Tuning an antibody Fv against bear prostate and testis expressed protein 1

The target is prostate and testis expressed protein 1 from the bear family, a small, cysteine-rich sequence that may represent one domain of the protein. The site is largely loop, with some strand and a little helix, and mixes charged and hydrophobic side chains.

Target sequence: MTDIVQCRMCHIQFPGERCSRGRGICTAAEDEGCMTGRIFKKDGTLWLTFMGCLKNCANVDKIKWSVYWVKFRCCRGYDLCNEIL

Starting Fv: VH: EVQLQQSGPELVKPGASVKMSCKASGYTSTSSSIHWNKQSHGKSLEWIGYIVPSGDEIGYNHKFKGKATLTVDKSSSTAYMDVRTLTSEDSAVYYCGRDYRNSGLYWGQGTTLTVSS VL: DVLMTQTPLSLPVSLGDQASISCRSSQTYDDPYVKNYVEWYLQKPGQSPKLLIYKTSNRFSGVPDRFSGSGSGTDFTLKISRVEAEDLGVYYCFQRFRRQFTFGGGTKLEIK

This is the structural model for those sequences.
């Protein structure tokens, strides 16, 4: 029996808006978690949010990407937990 | 198979706090959450909250937030629940349960808490 | 808050009878692709609850095939095709709805 949690999927969500593209559900396998990722501009403002299932999901505060930086948050305790990350 | 051993019965006075333990023995998965449930005498079960094995994801029933605090000691595979500001309404059997990622709970034997003046 | 209404509260039976227990939730997901599941537990006198059915219809390891679960949406049922003495006790349904994990009020299966 493999543990399964249902996660929110969203490929692109702009600040203050509902999911623009790729709204759905993914099922996290035993080695996955629900993820919410955020990309910030150089000045610290939020550019976009994305959500899904991620293998070996771990909280990461800062991944530099050119003039942007990316933050991940993970959860697995209940269905759609990543909607409020 | 995993077995859960809970700490022994507690008799405490109103206003005190109590800390209960739930120790896993045997094979354990690092992905399994520990849930806590309350059963007052002759009544149904009530969910308190969960904590993941890493200790960094915790969820509470809003009725118990501030009343119960969940922690884990990863080195000993032991989960703890601290219940504060005890009243007679906190008298119950408290169960921990191992949850395999929304698959179901495997329960400990329960800890009886009696709050009496 | 989610409310789980479990019926009946008491179910007297003779050994060998069929038994049926119902559980109704006040909440289900408004997303058509999100699956809504319940679990069923049996608590025998003096014991902790034990898992019978997970994800609505799957029997847990070692559970006899006389137990079956069904349902979807807000309405769920546990059936026991031929009640045996070891089946007596209190049955609970359990729903996971986001972070609201809710037990039904229980059904006592007892001899007539």
């Amino acid at each position: 029996m493999t543990d399964i949690v249902q996660c929110r999927m969203c490929h692109i969500q702009f600040p203050g808006e509902r999911c623009s593209r790729g709204r759905g559900i993914c099922t996290a396998a035993e080695d996955e978690g629900c993820m919410t990722g955020r990309i910030f501009k150089k000045d610290g403002t939020l550019w976009l949010t994305f959500m899904g299932c991620l293998k070996n999901c771990a909280n990461v505060d800062k991944i530099k990407w050119s003039v942007y930086w990316v933050k991940f948050r993970c959860c697995r305790g209940y269905d759609l937990c990543n909607e409020i990350l | 198979e995993v077995q859960l051993q809970q700490s022994g019965p507690e008799l405490v006075k109103p206003g005190a706090s109590v800390k209960m333990s739930c120790k896993a023995s045997g094979y354990t998965s690092t992905s399994s959450s520990i849930h806590w449930n309350k059963q007052s005498h002759g009544k149904s079960l009530e969910w308190i909250g969960y904590i993941v094995p890493s200790g960094d994801e915790i969820g509470y029933n809003h009725k118990f937030k501030g009343k119960a605090t969940l922690t884990v000691d990863k080195s000993s595979s032991t989960a703890y629940m601290d219940v504060r500001t005890l009243t007679s309404e906190d008298s119950a059997v408290y169960y921990c349960g191992r949850d395999y990622r929304n698959s179901g709970l495997y329960w400990g034997q329960g800890t009886t808490l009696t709050v009496s003046s | 808050d989610v409310l789980m209404t479990q019926t009946p509260l008491s179910l007297p039976v003779s050994l060998g009878d069929q038994a049926s227990i119902s559980c109704r939730s006040s909440q289900t997901y408004d997303d058509p692709y999100v699956k809504n599941y319940v679990e069923w537990y049996l608590q025998k006198p003096g014991q902790s609850p034990k898992l019978l059915i997970y994800k609505t219809s799957n029997r847990f390891s070692g559970v006899p095939d006389r137990f079956s679960g069904s349902g979807s949406g807000t309405d769920f049922t546990l059936k026991i095709s031929r009640v045996e003495a070891e089946d007596l006790g209190v049955y609970y349904c359990f729903q996971r709805f986001r972070r609201q994990f809710t037990f039904g009020g229980g059904t006592k299966l007892e001899i007539k």

Every structure and binding outcome here is computed, and none has been measured. HC and LC mark the antibody's heavy and light chains, numbered sequentially along each, and residues without a prefix belong to the target. Each mutant is compared with the parent, the best design up to that point.

In the starting model, HC Y50 and HC E57 meet the stretch from C75 to Y78, and LC R98, LC R99 and LC F101 gather around Y78. LC V34 lies against I25 and L80, while salt bridges join LC D31 to R8 and LC R98 to E83.

We begin with HC S103T + LC Y37G, where the serine grazes D3 and the tyrosine grazes Q6. Predicted affinity is lower. The mutant has no reliable pose, so its contacts cannot tell us why.

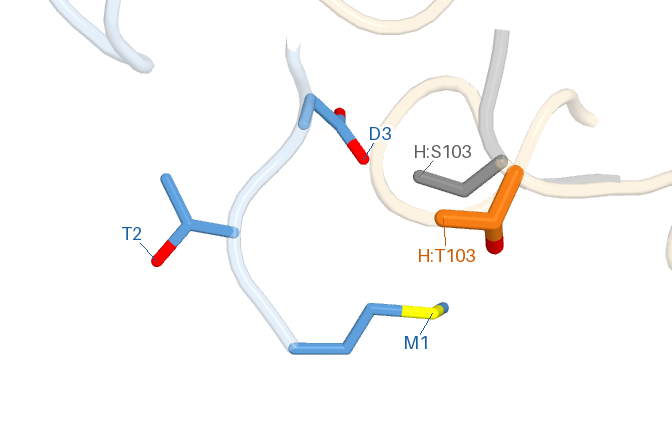
HC S103T is laid onto the parent's pose near M1, T2 and D3, with the old side chain gray, the new one orange and target residues blue. Each close-up shows one of several predicted models, with close polar atoms joined by dashes; the text counts only contacts that most of the models share.

HC Y50N + LC F101L replaces two rings that rest on Y78, the tyrosine also covering G77. This is expected to be a weaker binder. The pose is again uncertain, though smaller side chains would plausibly leave Y78 less well covered.

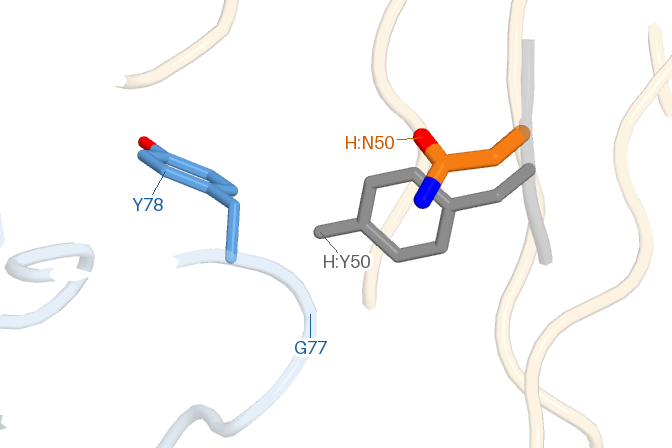
HC Y50N is shown with G77 and Y78.

HC D99A + HC N102K alters CDR-H3, where the aspartate has no lasting contact and the asparagine brushes I4, V5, G77 and D79. Predicted affinity is higher, and this becomes the parent. The pose shifts: HC A99 packs against D3, HC K102 lightly touches D3 and E30, HC H35 and HC L105 reach M1, and LC Y29 hydrogen-bonds to D79. Removing a negative charge and adding a positive one probably lets the loop approach the acidic D3, though the two effects are not separated.

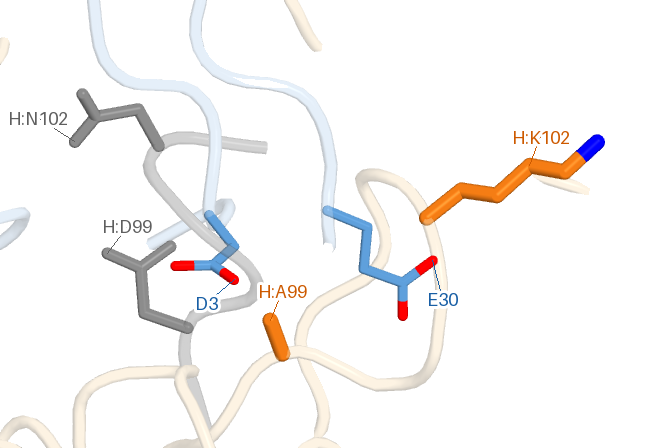
HC N102K and HC D99A are shown with D3 and E30, the old binder laid onto the new pose.

In HC S32H + LC K35S, the HC serine only skims D3, and the lysine's backbone hydrogen-bonds to Q6. Predicted affinity is about the same, so the parent stays. The histidine bonds to D3 and packs on D3 and E30, but LC Y29 loses its bond to D79, perhaps offsetting the gain. LC S35 keeps the Q6 bond, which needs only main chain.

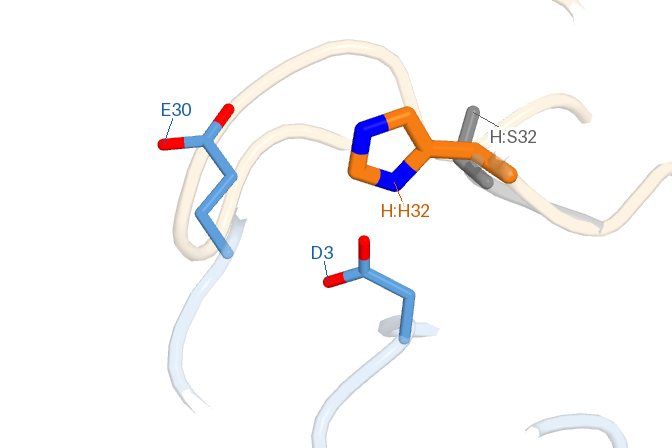
HC S32H is shown with D3 and E30.

HC S29T + LC Y33F changes a serine at the edge of E30 and a tyrosine lying on G24 and I25. The pair is expected to leave affinity essentially unchanged and is not kept. The threonine makes no stable contact, and LC E39 loses its packing on M1. Phenylalanine covers the same residues as tyrosine, suggesting that the hydroxyl is dispensable.

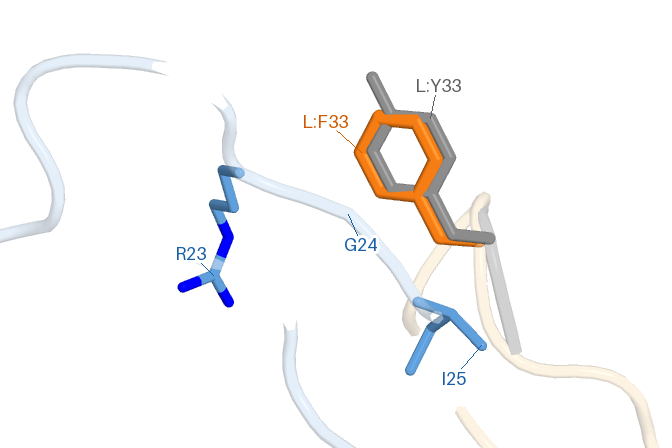
LC Y33F is shown with R23, G24 and I25.

LC Y33D + LC R96K changes that same tyrosine, along with an arginine that hydrogen-bonds to the T2 side chain and the backbone of T2 and I4. These substitutions are expected to enhance affinity, and both are carried forward. Lysine preserves the bonds, while aspartate touches I25 but no longer G24. The contacts do not explain the gain, although an acid may suit the neighborhood of R23.

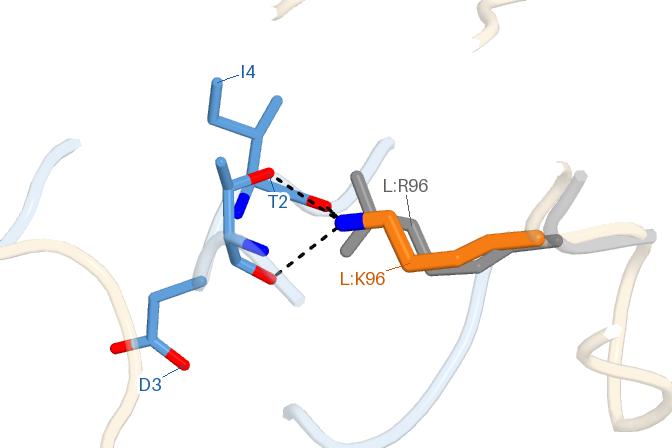
LC R96K is shown with T2, D3 and I4.

HC A99N + LC D33I replaces the alanine packed against T2 and D3 and the aspartate beside I25. Predicted affinity is much lower. Isoleucine still meets I25, but asparagine retains only D3, and the pose shifts. M1 leaves HC H35 and HC L105 for HC Y27, HC Y100 and HC R101, the last of which lets go of E30. A larger, polar residue at HC 99 may unseat the target's N-terminus, though the lost LC acid could also matter.

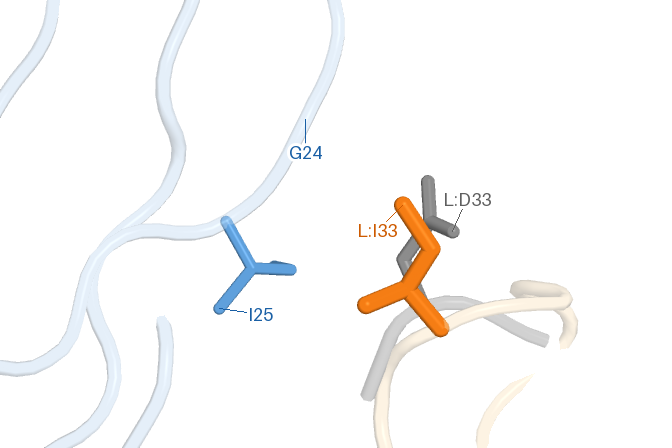
LC D33I is shown with G24 and I25.

With HC R101Y + LC E39T, the arginine packs on E30 while sitting near the like-charged R76, and the glutamate packs on M1 and T2 and bonds to T2's side chain and backbone. The mutant is expected to be a weaker binder. Neither new residue holds a contact, and LC K96 loses its bond to the T2 backbone. Threonine is probably too short to stand in for glutamate, and any relief of repulsion from R76 seems not to compensate.

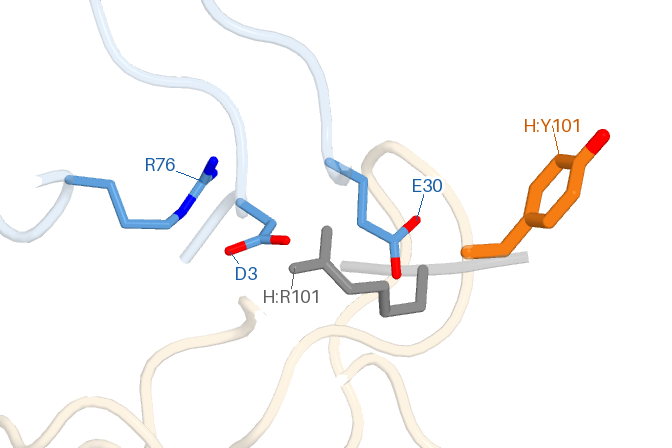
HC R101Y is shown with D3, E30 and R76.

LC D31Y + LC F94W exchanges an aspartate salt-bridged to R8 and R23 and a phenylalanine touching M1. The combination is expected to reduce affinity. Tyrosine packs on R8 but cannot pair with its charge, and tryptophan finds no steady partner. As the pose moves, HC H35 and HC L105 lose M1, so both broken salt bridges and crowding around the methionine are plausible causes.

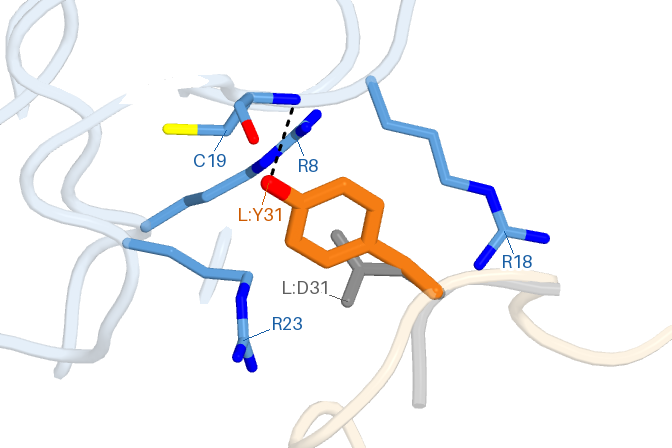
LC D31Y is shown with R8, R18, C19 and R23, the old binder laid onto the new pose.

LC K96R + LC R98Y acts on the lysine bonded to T2 and I4 and on an arginine that lies against L80 and pairs with E83. Predicted affinity hardly moves, and the parent is retained. LC R96 keeps the backbone bonds, and LC Y98 keeps the L80 packing without the salt bridge. Either base appears workable at LC 96, and the E83 pairing looks optional.

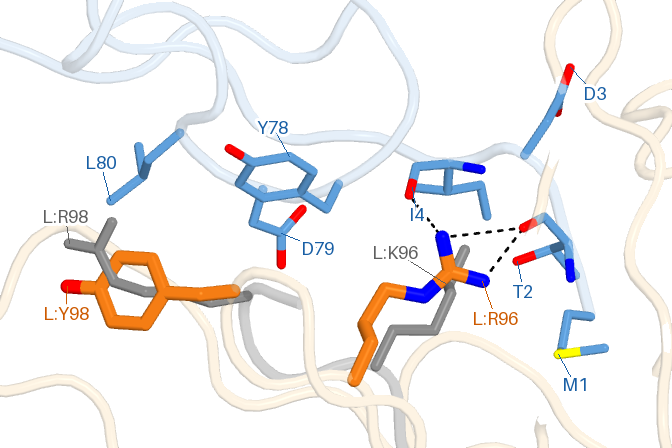
LC K96R and LC R98Y are shown with M1 through I4 and Y78 through L80.

HC S32Y + HC A99D changes the serine skimming D3 and the alanine against T2 and D3. This is expected to be a far weaker binder. The pose shifts, and the aspartate makes no steady contact. HC Y32 gains a backbone bond to R76 and HC K102 a salt bridge to D79, but HC H35 and HC L105 again release M1. Repulsion from D3 is a likely reason. Both large losses involve replacing HC A99, although each carries another substitution.

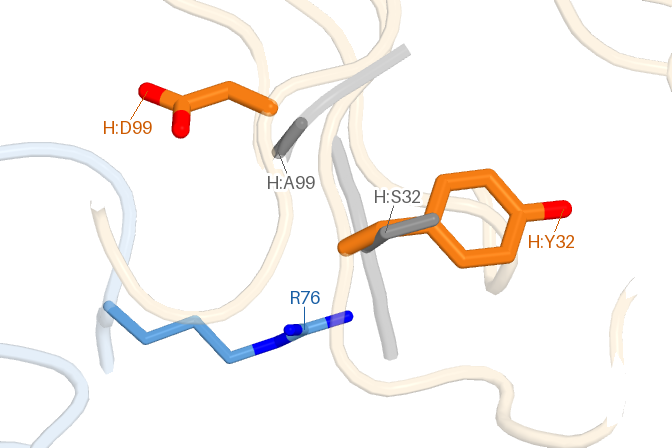
HC A99D and HC S32Y are shown with R76, the old binder laid onto the new pose.

In HC S31V + HC R101K, the serine lightly touches D3, E30 and R76, and the arginine lies on E30. Predicted affinity is comparable to the parent's, and neither is adopted. Valine packs on R76 and bonds to it through its backbone, while lysine keeps the E30 contact. A long, basic side chain seems sufficient at HC 101.

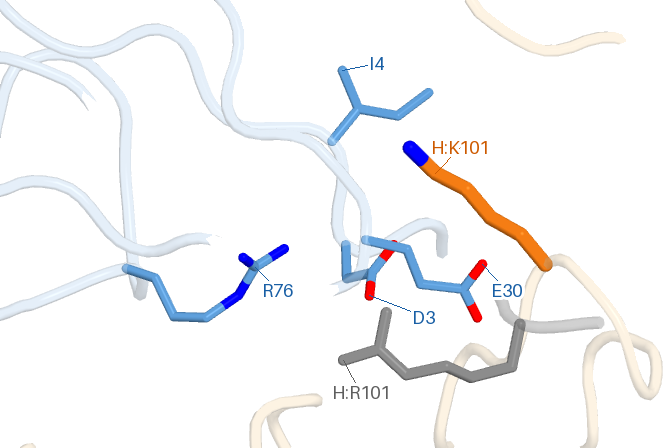
HC R101K is shown with D3, I4, E30 and R76.

HC R101Y + LC F94W combines substitutions at the arginine on E30 and the phenylalanine on M1. Predicted affinity is lower. In a shifted pose the tyrosine meets M1, the tryptophan has no lasting contact, and HC H35 and HC L105 lose the methionine. Both tryptophan mutants show this loss, which suggests that the larger ring fits poorly here.

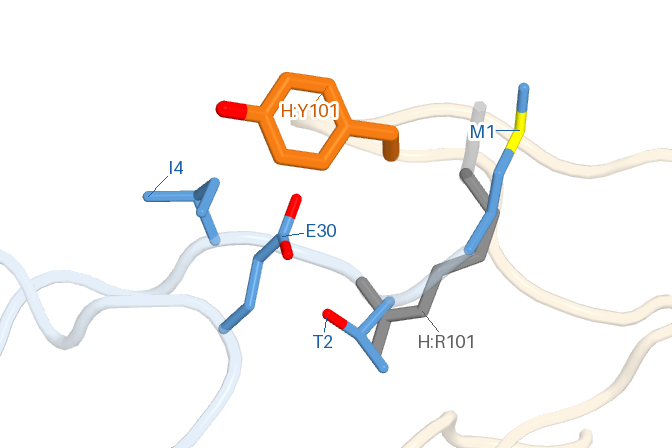
HC R101Y is shown with M1, T2, I4 and E30, the old binder laid onto the new pose.

HC V52F + HC L105Y replaces a valine that just reaches R76 and a leucine packed on M1. The mutant is expected to be a stronger binder and becomes the parent. Phenylalanine lies against R76 and G77, and tyrosine maintains the M1 contact. HC D56 gains a salt bridge to R76 and HC K102 bonds to the D3 backbone, though LC K96 gives up its bond to the T2 side chain. The rings probably fill space left by the smaller residues, but their shares are unknown.

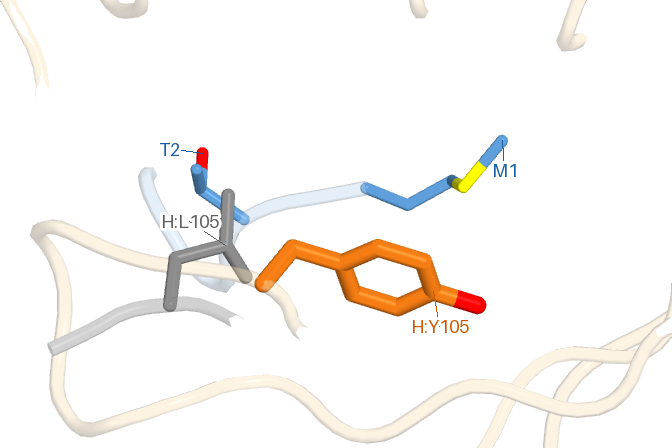
HC L105Y is shown with M1 and T2.

HC S33A + HC K102N changes a serine bonded to D3 through both side chain and backbone, and a lysine that bonds to the D3 backbone and packs along D3, I4 and A28 through E30. Predicted affinity is similar, so the parent stands. Alanine keeps the backbone bond, and asparagine bonds to R76 and the backbone of I4 and A28. New bonds to D3 from HC S32 and HC R101 may balance the lost salt bridges from HC D56 to R76 and LC D31 to R23. The charge at HC 102 therefore seems inessential here.

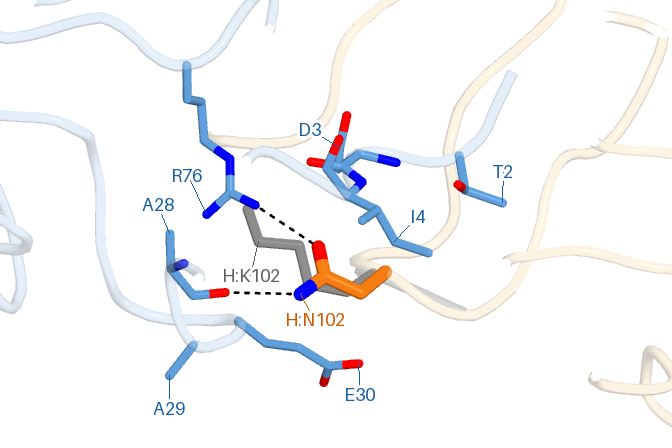
HC K102N is shown with T2 through I4, A28 through E30, and R76.

LC D31R + LC F101L alters the aspartate paired with R8 and R23 and the phenylalanine on Y78. The pair is expected to reduce affinity. The new arginine faces those two positive charges, and leucine makes no stable contact. Repulsion and lost packing probably both contribute, despite a new salt bridge from HC E57 to R76.

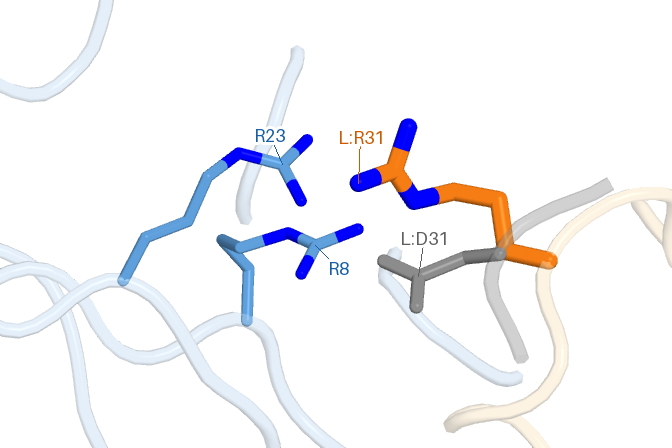
LC D31R is shown with R8 and R23.

HC S33Y + HC E57D changes the serine bonded to D3 and a glutamate that packs on C75 and R76 and bonds to the backbone of R76 and G77. Predicted affinity is lower. Tyrosine lies on R76 and G77 instead of D3, aspartate loses the glutamate's contacts, and HC F52 and HC D56 lose G77 and R76, respectively. The ring may intrude on its neighbors, while the shorter acid probably cannot reach.

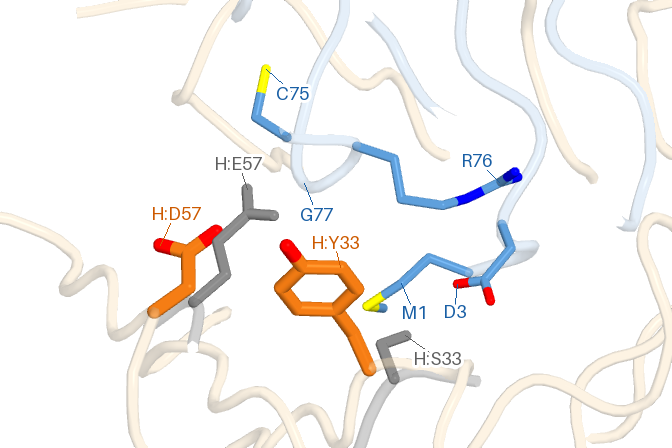
HC S33Y and HC E57D are shown with M1, D3, C75, R76 and G77.

The best design carries HC V52F + HC D99A + HC N102K + HC L105Y + LC Y33D + LC R96K. Its predicted affinity is much higher than that of the start, and its interface is modelled with confidence.

Final Fv: VH: EVQLQQSGPELVKPGASVKMSCKASGYTSTSSSIHWNKQSHGKSLEWIGYIFPSGDEIGYNHKFKGKATLTVDKSSSTAYMDVRTLTSEDSAVYYCGRAYRKSGYYWGQGTTLTVSS VL: DVLMTQTPLSLPVSLGDQASISCRSSQTYDDPDVKNYVEWYLQKPGQSPKLLIYKTSNRFSGVPDRFSGSGSGTDFTLKISRVEAEDLGVYYCFQKFRRQFTFGGGTKLEIK

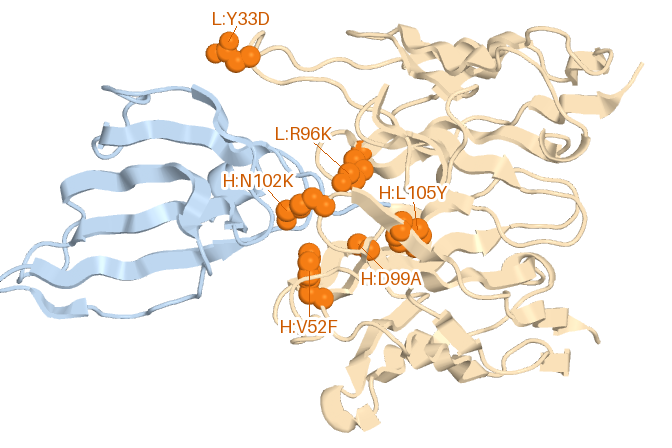
The final complex is shown with the target pale blue, the binder pale orange and the side chains that differ from the start as orange spheres.

The predictions favor a binder that encloses the target's N-terminus between its two chains. M1 sits among HC H35, HC Y105, HC W107, LC F94 and LC F103. Alongside it, the favored residues are a small, uncharged one at HC 99 against T2 and D3, glutamate at LC 39 bonding to T2, and a base at LC 96 for the backbone of T2 and I4. Farther out, the models prefer an acid at LC 31 for R8 and R23, a base at HC 101 for E30, glutamate at HC 57, and rings at HC 50, HC 52 and LC 101 along R76 to Y78. HC 102, LC 35 and LC 98 look more forgiving.

Since the substitutions come in pairs, the cautions are inferences. The predictions argue against aspartate or asparagine at HC 99, tryptophan at LC 94, tyrosine at HC 33 or HC 101, removing the acid at LC 31, and shortening the glutamates or rings that reach the target.